# Fitting an antibody to an MTH865-like protein

How can a binder cover greasy side chains without stranding the charges and backbone groups beside them? That was the problem on this MTH865-like family protein, where the site combined hydrophobic residues, acids, bases and both ends of the chain shown.

Target: MTVRDDIHGQIVAGLKGAKFPINTPEELLAAFPAGADTTCRSGDLAVTAGEAGKLLTAADFPFKDAKQVADTIVDRAGL

Starting antibody Fv: VH: QVQLVQSGAEVRKPGASVKVSCKASGDSVKYTRISWVRQAPGQGLEWMGGIILVLGKANYAQAFQGRVTITANESTSTAYMELSSLRSEDTAIYYCARKRPKDTALPYWGAGTLVTVSS VL: DIQMTQSPSTLSASIGDRVTITCRASEGIDNELAWYQQKPGKAPKLLIYKSSTLQSGAPSRFSGSGSGTDFTLTISSLQPDDFATYYCQQVYSLPSTFGGGTKLEIK

Structure prediction before any mutation:
Amino acid sequence: MTVRDDIHGQIVAGLKGAKFPINTPEELLAAFPAGADTTCRSGDLAVTAGEAGKLLTAADFPFKDAKQVADTIVDRAGL
Amino acid sequence: QVQLVQSGAEVRKPGASVKVSCKASGDSVKYTRISWVRQAPGQGLEWMGGIILVLGKANYAQAFQGRVTITANESTSTAYMELSSLRSEDTAIYYCARKRPKDTALPYWGAGTLVTVSS
Amino acid sequence: DIQMTQSPSTLSASIGDRVTITCRASEGIDNELAWYQQKPGKAPKLLIYKSSTLQSGAPSRFSGSGSGTDFTLTISSLQPDDFATYYCQQVYSLPSTFGGGTKLEIK
């Protein structure tokens, strides 16, 4: 499993219970199990949801599903 | 056009530190990881660590943990690698390399920076 | 960490020869293996990624195969430009790791 696939899958899983569409950064962070502190790991790489929020802009919202969130984050992180 | 431009050769004494820069340019440079790979004379390639450029989030090979610090300046698209407590065996060419956004391999390499550690 | 064992460490061959270099991973890495060519004083150059996909601009005489733990790089007919050192790299997990290299020399 590549770093990209590993992180992508963790984001999707972390948003399993979320209600979409998600309209704001605050709603997105609240949808993760530990909010901004929710951490995705692959090997020695660890990125929190709060850190990943630096990759998103207001124009990205609303998000229609967990896959769209995960795609956007991993693409912009260069994973 | 993807380019990685590295800073010039350095000479240091044992116990000192060195900081090498790598300026990235081209499409999608903002959304990429920069890896640092070194090669001692007559030796193979050794992955040192990498950084997610826009996040400034670095990760390191265990052999370099505690001695290497990888940082970034997003506004200039520049990554830095600092190696401290230098020893003669740290004499090497230090490369930066970059992946494409969705690929895992390293198609883009800098020309390398020679760091010589001698007493 | 995933260790990459590359063989042989040195290979002597003549122009026109078919050359095979192998790389073995200490655990399964699917197809997440890259091959690089490096000439003295130059940065490594990507040849093959995803085990068997030829990088744009690489000569078609280079091919790669394998999955899981056992991988090969093949040069179908050796040219003068191919005398270099070759490295495999696993890009499956962090930390990423390189093989020890294969120096391809003129016989």
């Amino acid at each position: 499993m590549t770093v990209r696939d590993d992180i992508h899958g963790q984001i999707v899983a972390g948003l399993k219970g979320a209600k979409f569409p998600i309209n704001t950064p605050e709603e997105l962070l609240a949808a993760f199990p530990a909010g901004a502190d929710t951490t995705c790991r692959s090997g020695d790489l660890a990125v929190t949801a709060g850190e990943a929020g630096k990759l998103l802009t207001a124009a990205d919202f609303p998000f229609k599903d967990a896959k769209q969130v995960a795609d956007t984050i991993v693409d912009r992180a260069g994973l | 056009q993807v380019q990685l431009v590295q800073s010039g050769a350095e000479v240091r004494k044992p116990g000192a530190s060195v900081k090498v820069s790598c300026k990235a340019s081209g499409d999608s440079v903002k959304y990429t990881r920069i890896s640092w790979v070194r090669q001692a004379p007559g030796q193979g390639l050794e992955w040192m660590g990498g950084i997610i450029l826009v996040l400034g989030k670095a990760n390191y090979a265990q052999a370099f943990q505690g001695r290497v610090t990888i940082t970034a300046n997003e506004s200039t698209s520049t990554a830095y690698m600092e190696l401290s407590s230098l020893r003669s065996e740290d004499t090497a060419i230090y490369y930066c390399a970059r992946k494409r956004p969705k690929d895992t391999a390293l198609p883009y390499w800098g020309a390398g920076t020679l760091v010589t550690v001698s007493s | 960490d995933i260790q990459m064992t590359q063989s042989p460490s040195t290979l002597s061959a003549s122009i026109g020869d078919r050359v095979t270099i192998t790389c073995r991973a200490s655990e399964g890495i699917d197809n997440e293996l890259a091959w690089y060519q490096q000439k003295p004083g130059k940065a490594p150059k990507l040849l093959i990624y995803k085990s068997s996909t030829l990088q744009s601009g690489a000569p078609s005489r280079f091919s790669g195969s394998g999955s899981g733990t056992d991988f090969t790089l093949t040069i179908s007919s050796l040219q003068p430009d191919d005398f270099a050192t070759y490295y495999c790299q696993q890009v499956y997990s962090l930390p990423s790791t390189f093989g020890g290299g294969t120096k391809l020399e003129i016989k």

Residues are numbered sequentially along each chain, with the binder's marked VH or VL and the target's unprefixed. All structures and binding effects here were computed, not measured. Each round edited the baseline, the best design up to that point.

## Round 1: VL S96T

VL S96, in CDR-L3, had no steady target contact. After VL S96T, predicted affinity was about the same. Threonine made no steady contact either, so its extra methyl probably had little to work on. The baseline stood.

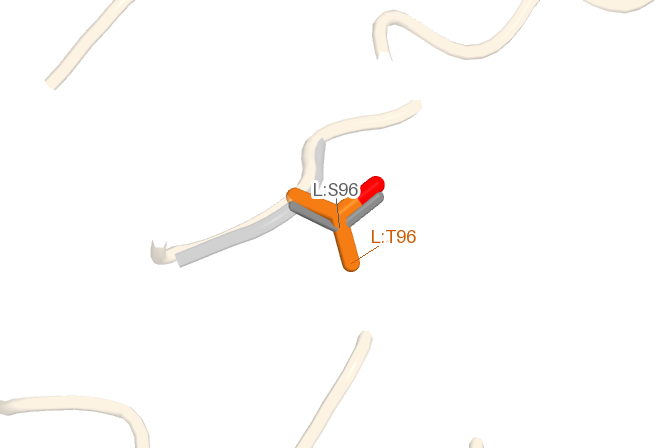
VL S96T, with the old binder laid onto the new pose and no target residue near enough to draw; close-ups show old side chains gray, new ones orange and target residues blue. Dashes in these pictures mark polar contacts in a single prediction; the description keeps to bonds found in a majority of the models.

## Round 2: VH L55Y and VL P95M

VH L55, in CDR-H2, lay against helical target residues K54 and L55, while VL P95 had no steady contact. There was reason to expect weaker binding from these edits, and both were dropped. The variant could not be placed reliably. Tyrosine may have fitted the helix poorly, or losing proline may have loosened CDR-L3.

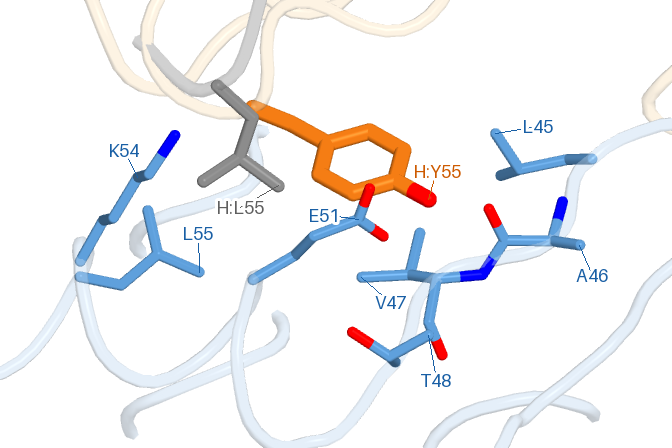
VH L55Y, laid onto the earlier design's pose, near target V47, E51, K54 and L55.

## Round 3: VH K99T

VH K99, in CDR-H3, touched target G78 and hydrogen-bonded to its backbone. Replacing it with threonine brought no clear change in predicted binding, so lysine stayed. Threonine only grazed G78, but new contacts may have compensated: VH T104 met L79, and VL Y92 touched T2 and formed a backbone hydrogen bond with V3.

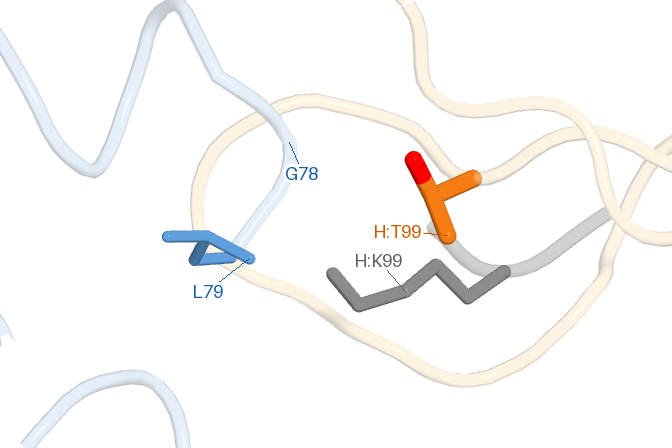
VH K99T beside target G78 and L79.

## Round 4: VH L53M and VL L94Y

VH L53 had no steady contact, and VL L94 rested on target V3. In the computed evaluation, the pair neither helped nor hurt binding and was set aside. VH M53 stayed clear of the target, VL Y94 still covered V3, and VL Y92 picked up T2. The aromatic ring apparently did much the same job as leucine.

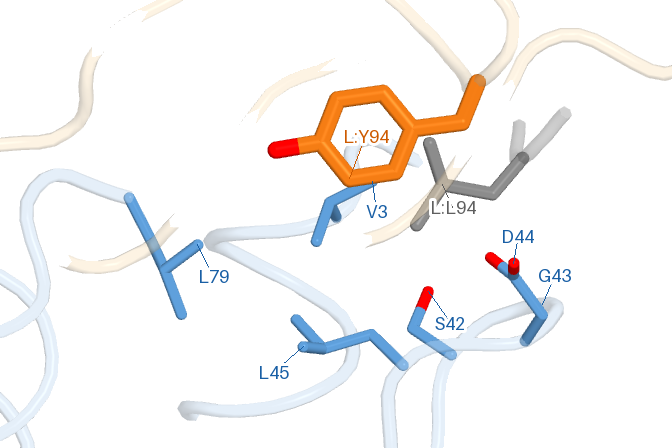
VL L94Y near target V3, D44, L45 and L79.

## Round 5: VH V54L

VH V54, in CDR-H2, leaned on target L55. The V54L variant was a better predicted binder than the baseline and replaced it. Leucine kept the same partner, and its extra carbon probably let it bury that hydrophobic side chain more fully.

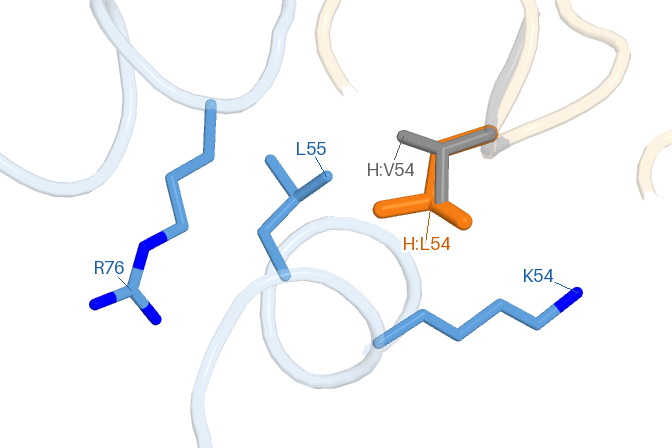
VH V54L with target K54, L55 and R76.

## Round 6: VH T32R

VH T32, in CDR-H1, just brushed target G78. After VH T32R, predicted affinity was lower, and threonine was retained. No dependable pose emerged, so the cause was uncertain, though a long, charged side chain may have been hard to accommodate there.

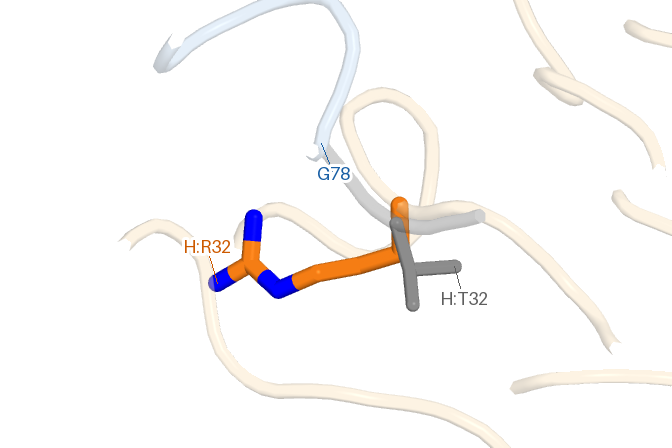
VH T32R near target G78.

## Round 7: VH I52L and VL L94I

VH I52 contacted target L45 and A77, and VL L94 contacted V3. The two swaps were expected to weaken binding and were discarded. The variant's placement was uncertain. Leucine and isoleucine differ only in branching, so shape may have mattered at either position or both.

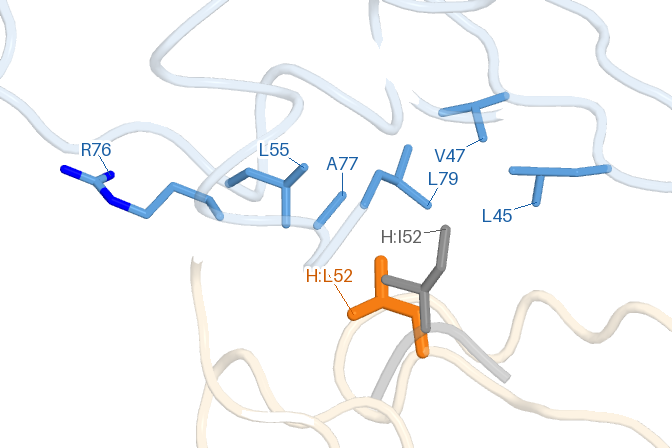
VH I52L among target L45, V47, A77 and L79.

## Round 8: VH K102R and VL Y92W

VH K102, in CDR-H3, lay against target R4 despite their like charges. VL Y92 covered M1 and hydrogen-bonded to its backbone. Together the edits gave a better predicted binder, which became the baseline.

VH R102 remained beside R4 but added a salt bridge to D75 and a backbone hydrogen bond with L79. VL W92 kept the M1 packing without the hydrogen bond. Arginine's broad charged group plausibly reached the acid more easily, although neither edit was tested alone.

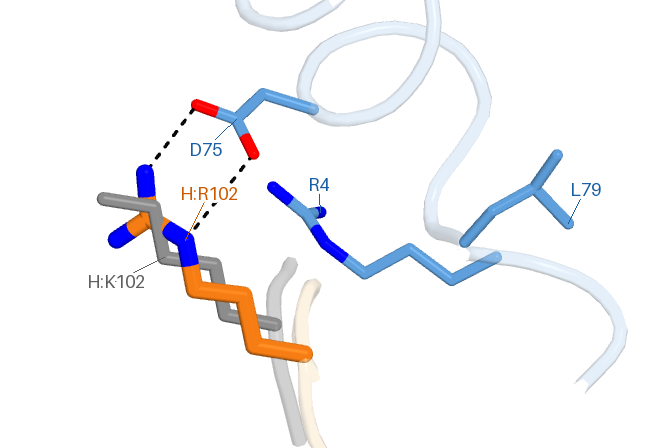
VH K102R with target R4, D75 and L79.

## Round 9: VH I52M and VH T104P

VH I52 sat against target L45 and A77, while VH T104 had no steady contact. By computation, the pair hurt binding, and the baseline stood. Methionine kept both partners and proline found none. However, VH P101 lost D75 and VH R102 lost its backbone bond with L79, suggesting that CDR-H3 had shifted.

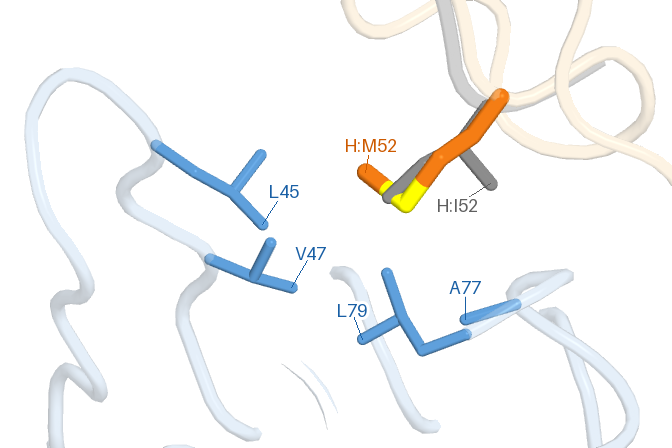
VH I52M among target L45, V47, A77 and L79.

## Round 10: VH R33S, VH I52M and VH T104P

This round repeated the previous two edits and added one at VH R33, which only skimmed target A77, G78 and L79. The variant was predicted to bind better than the baseline, and all three edits were kept.

VH S33 hydrogen-bonded to the G78 backbone, VH M52 added L79, VH L55 reached V47, and VH K99 packed against G78 and L79. VH N59 lost D44 and L45, and VH P101 lost D75. Only R33S distinguished this variant from the previous one, so it accounted for the reversal. The small serine probably let the target's tail settle closer.

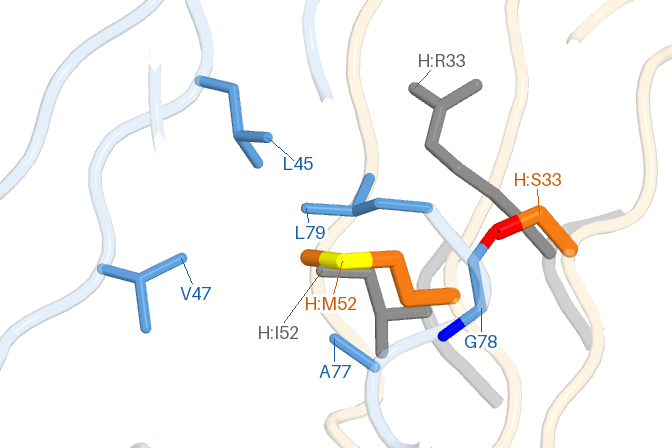
VH I52M and VH R33S with target L45, V47, A77, G78 and L79.

## Round 11: VH T32S and VH P107A

VH T32 grazed target G78, and VH P107 had no steady contact. After these edits, predicted affinity was higher, and both were carried forward. Serine still only grazed G78 and alanine made no steady contact, but VH K99 traded its G78 packing for a hydrogen bond to the L79 backbone. Either edit might have allowed that adjustment.

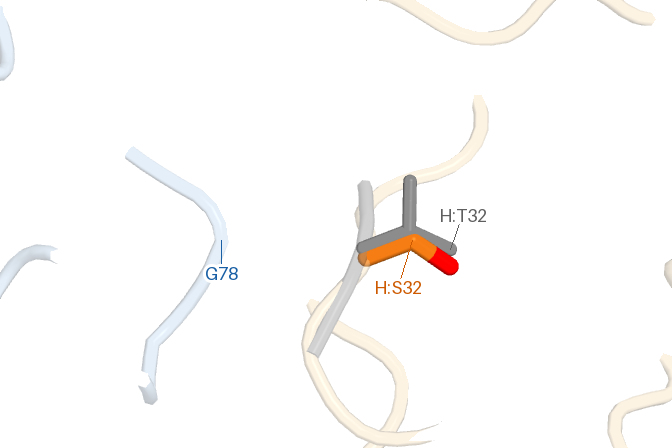
VH T32S near target G78.

## Round 12: VH L55M

VH L55 now rested on target V47 and L55. There was reason to expect much weaker binding with methionine, so leucine stayed.

Methionine added E51 and A52, VL W92 reached T2, and VL L94 formed a backbone bond with D44. Yet VH M52 lost L45, VH Y60 and VH K99 lost hydrogen bonds to D44 and L79, and VL D1 approached the like-charged D44. The longer side chain seemingly displaced the wider interface.

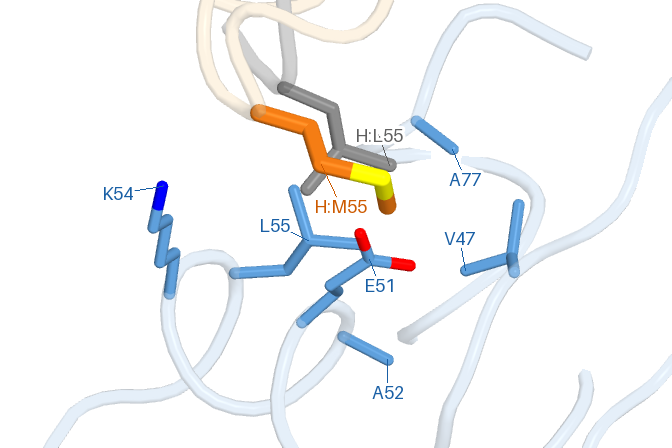
VH L55M among target V47, E51, A52 and L55.

## Round 13: VH K57H and VL E32L

VH K57 formed a salt bridge with target E51 and hydrogen-bonded to the backbone of A46, on a strand. VL E32 touched T2. The result was a far worse predicted binder, and neither edit was kept.

Histidine hydrogen-bonded to both A46 and E51 and touched L45 and V47, but being mostly neutral, it formed no salt bridge. That loss was a likely cause, although VL L32, still against T2, had also given up a charge.

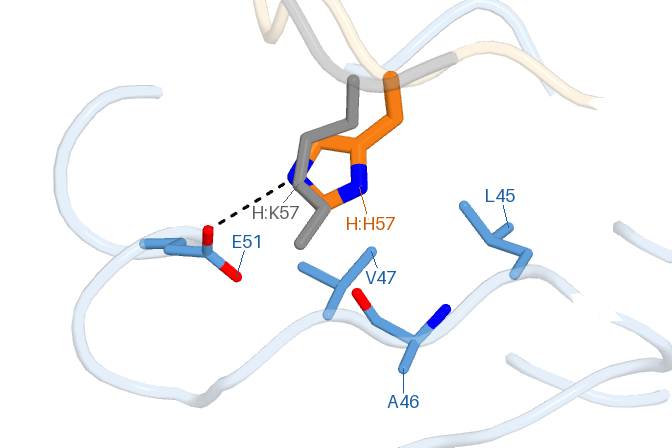
VH K57H with target L45, A46, V47 and E51.

## Round 14: VH M52Y, VH L54E and VH R102E

VH M52 contacted target L45, A77 and L79, VH L54 covered L55, and VH R102 touched R4 and paired with D75. The combination hurt computed binding and was dropped.

Tyrosine exchanged A77 for G78, VH E54 only brushed L55 and R76, and VH E102 scarcely reached R4. VH S33 lost its G78 bond, and VH L55 left target L55 for A77. Neither acid formed a salt bridge with the nearby arginine, so useful contacts were probably surrendered for little return.

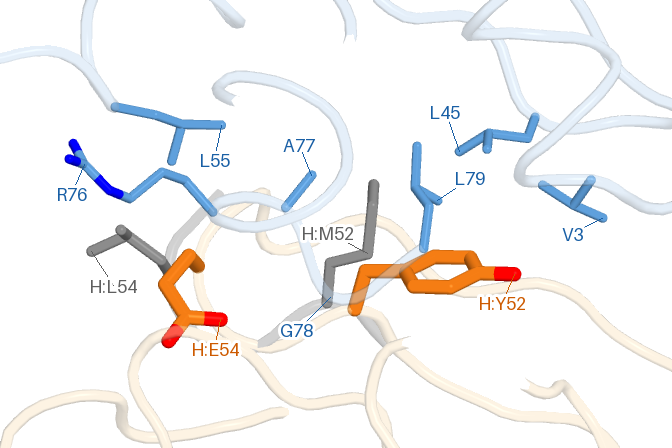
VH M52Y and VH L54E near target L45, L55, R76, G78 and L79.

## Round 15: VH Y31S

VH Y31, in CDR-H1, lay against target R76 and shared a backbone hydrogen bond with G78. The serine variant was a worse predicted binder than the baseline, so tyrosine remained. Serine still touched R76, but the backbone bond disappeared. The ring probably gave arginine a broader surface and steadied the loop.

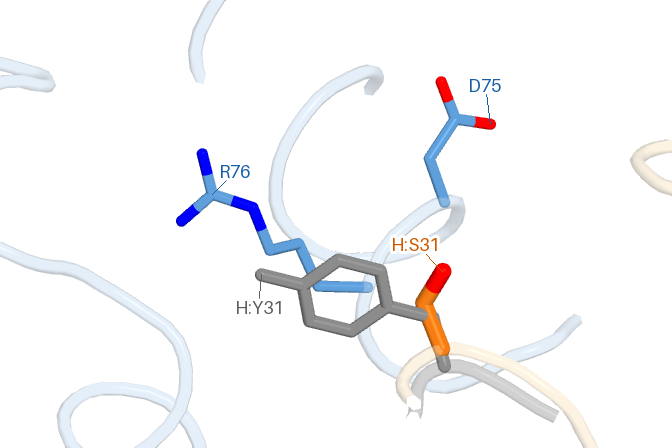
VH Y31S beside target D75 and R76.

## Round 16: VH L53M and VL S96T

Neither VH L53 nor VL S96 had a steady target contact. After both edits, predicted affinity was higher, and the variant became the baseline. The new residues also stayed off the target, but VH M52 gained V47 and VH N59 regained L45. Both edits had appeared in neutral variants earlier, so any indirect benefit seemed to depend on context.

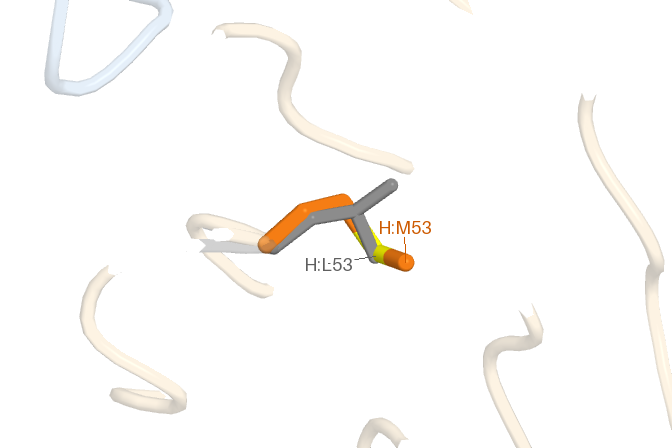
VH L53M, with no target residue near enough to draw.

## Round 17: VH L106F and VL S51A

VH L106, in CDR-H3, and VL S51, in CDR-L2, both lacked steady target contacts. The edits were expected to strengthen binding and were kept. Neither new residue engaged the target, and the contacts offered no explanation.

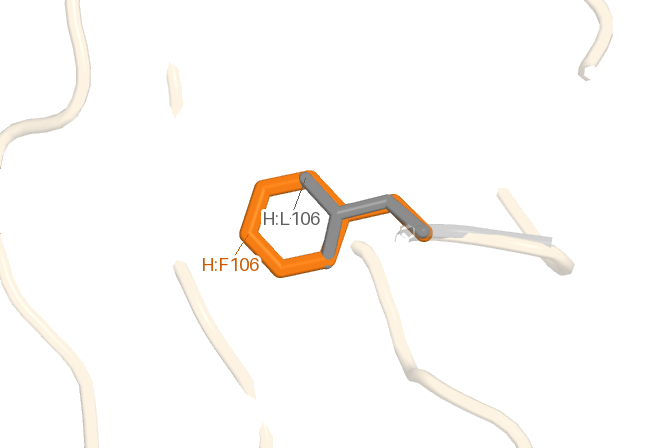
VH L106F, with no target residue in drawing range.

## What the target wanted

The design from round 17 was the best overall, with a confidently modelled interface and far better predicted binding than the start.

Final design: VH: QVQLVQSGAEVRKPGASVKVSCKASGDSVKYSSISWVRQAPGQGLEWMGGIMMLLGKANYAQAFQGRVTITANESTSTAYMELSSLRSEDTAIYYCARKRPRDPAFAYWGAGTLVTVSS VL: DIQMTQSPSTLSASIGDRVTITCRASEGIDNELAWYQQKPGKAPKLLIYKASTLQSGAPSRFSGSGSGTDFTLTISSLQPDDFATYYCQQVWSLPTTFGGGTKLEIK

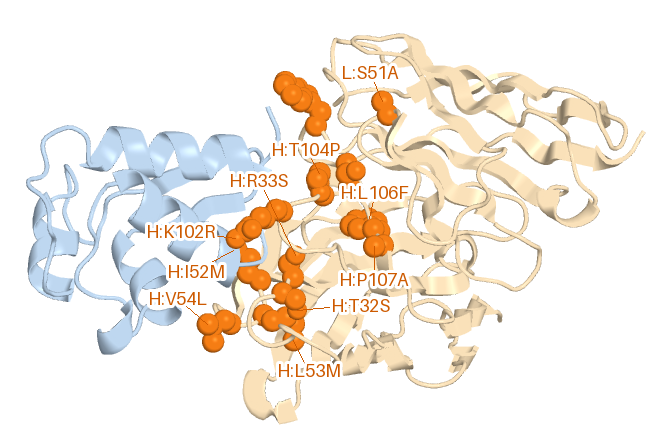
The final complex, with the target pale blue, the binder pale orange and side chains changed from the start as orange spheres.

The predictions favored a hydrophobic CDR-H2, with VH M52, L54 and L55 covering target L45, V47, L55, A77 and L79. Around it, they favored positive side chains facing acids, VH K57 at E51 and VH R102 at D75, and an aromatic VH Y31 against R76. At the target's tail, a small VH S33 bonded to the G78 backbone, while VH K99 bonded to L79. At the other end, the bulky VL W92 and L94 covered M1 and V3.

The predictions disfavored arginine at VH 32 or 33, serine at VH 31 and methionine at VH 55. Less certainly, since other edits came along, they argued against tyrosine at VH 55, acids at VH 54 and 102, and giving up the charge at VH 57.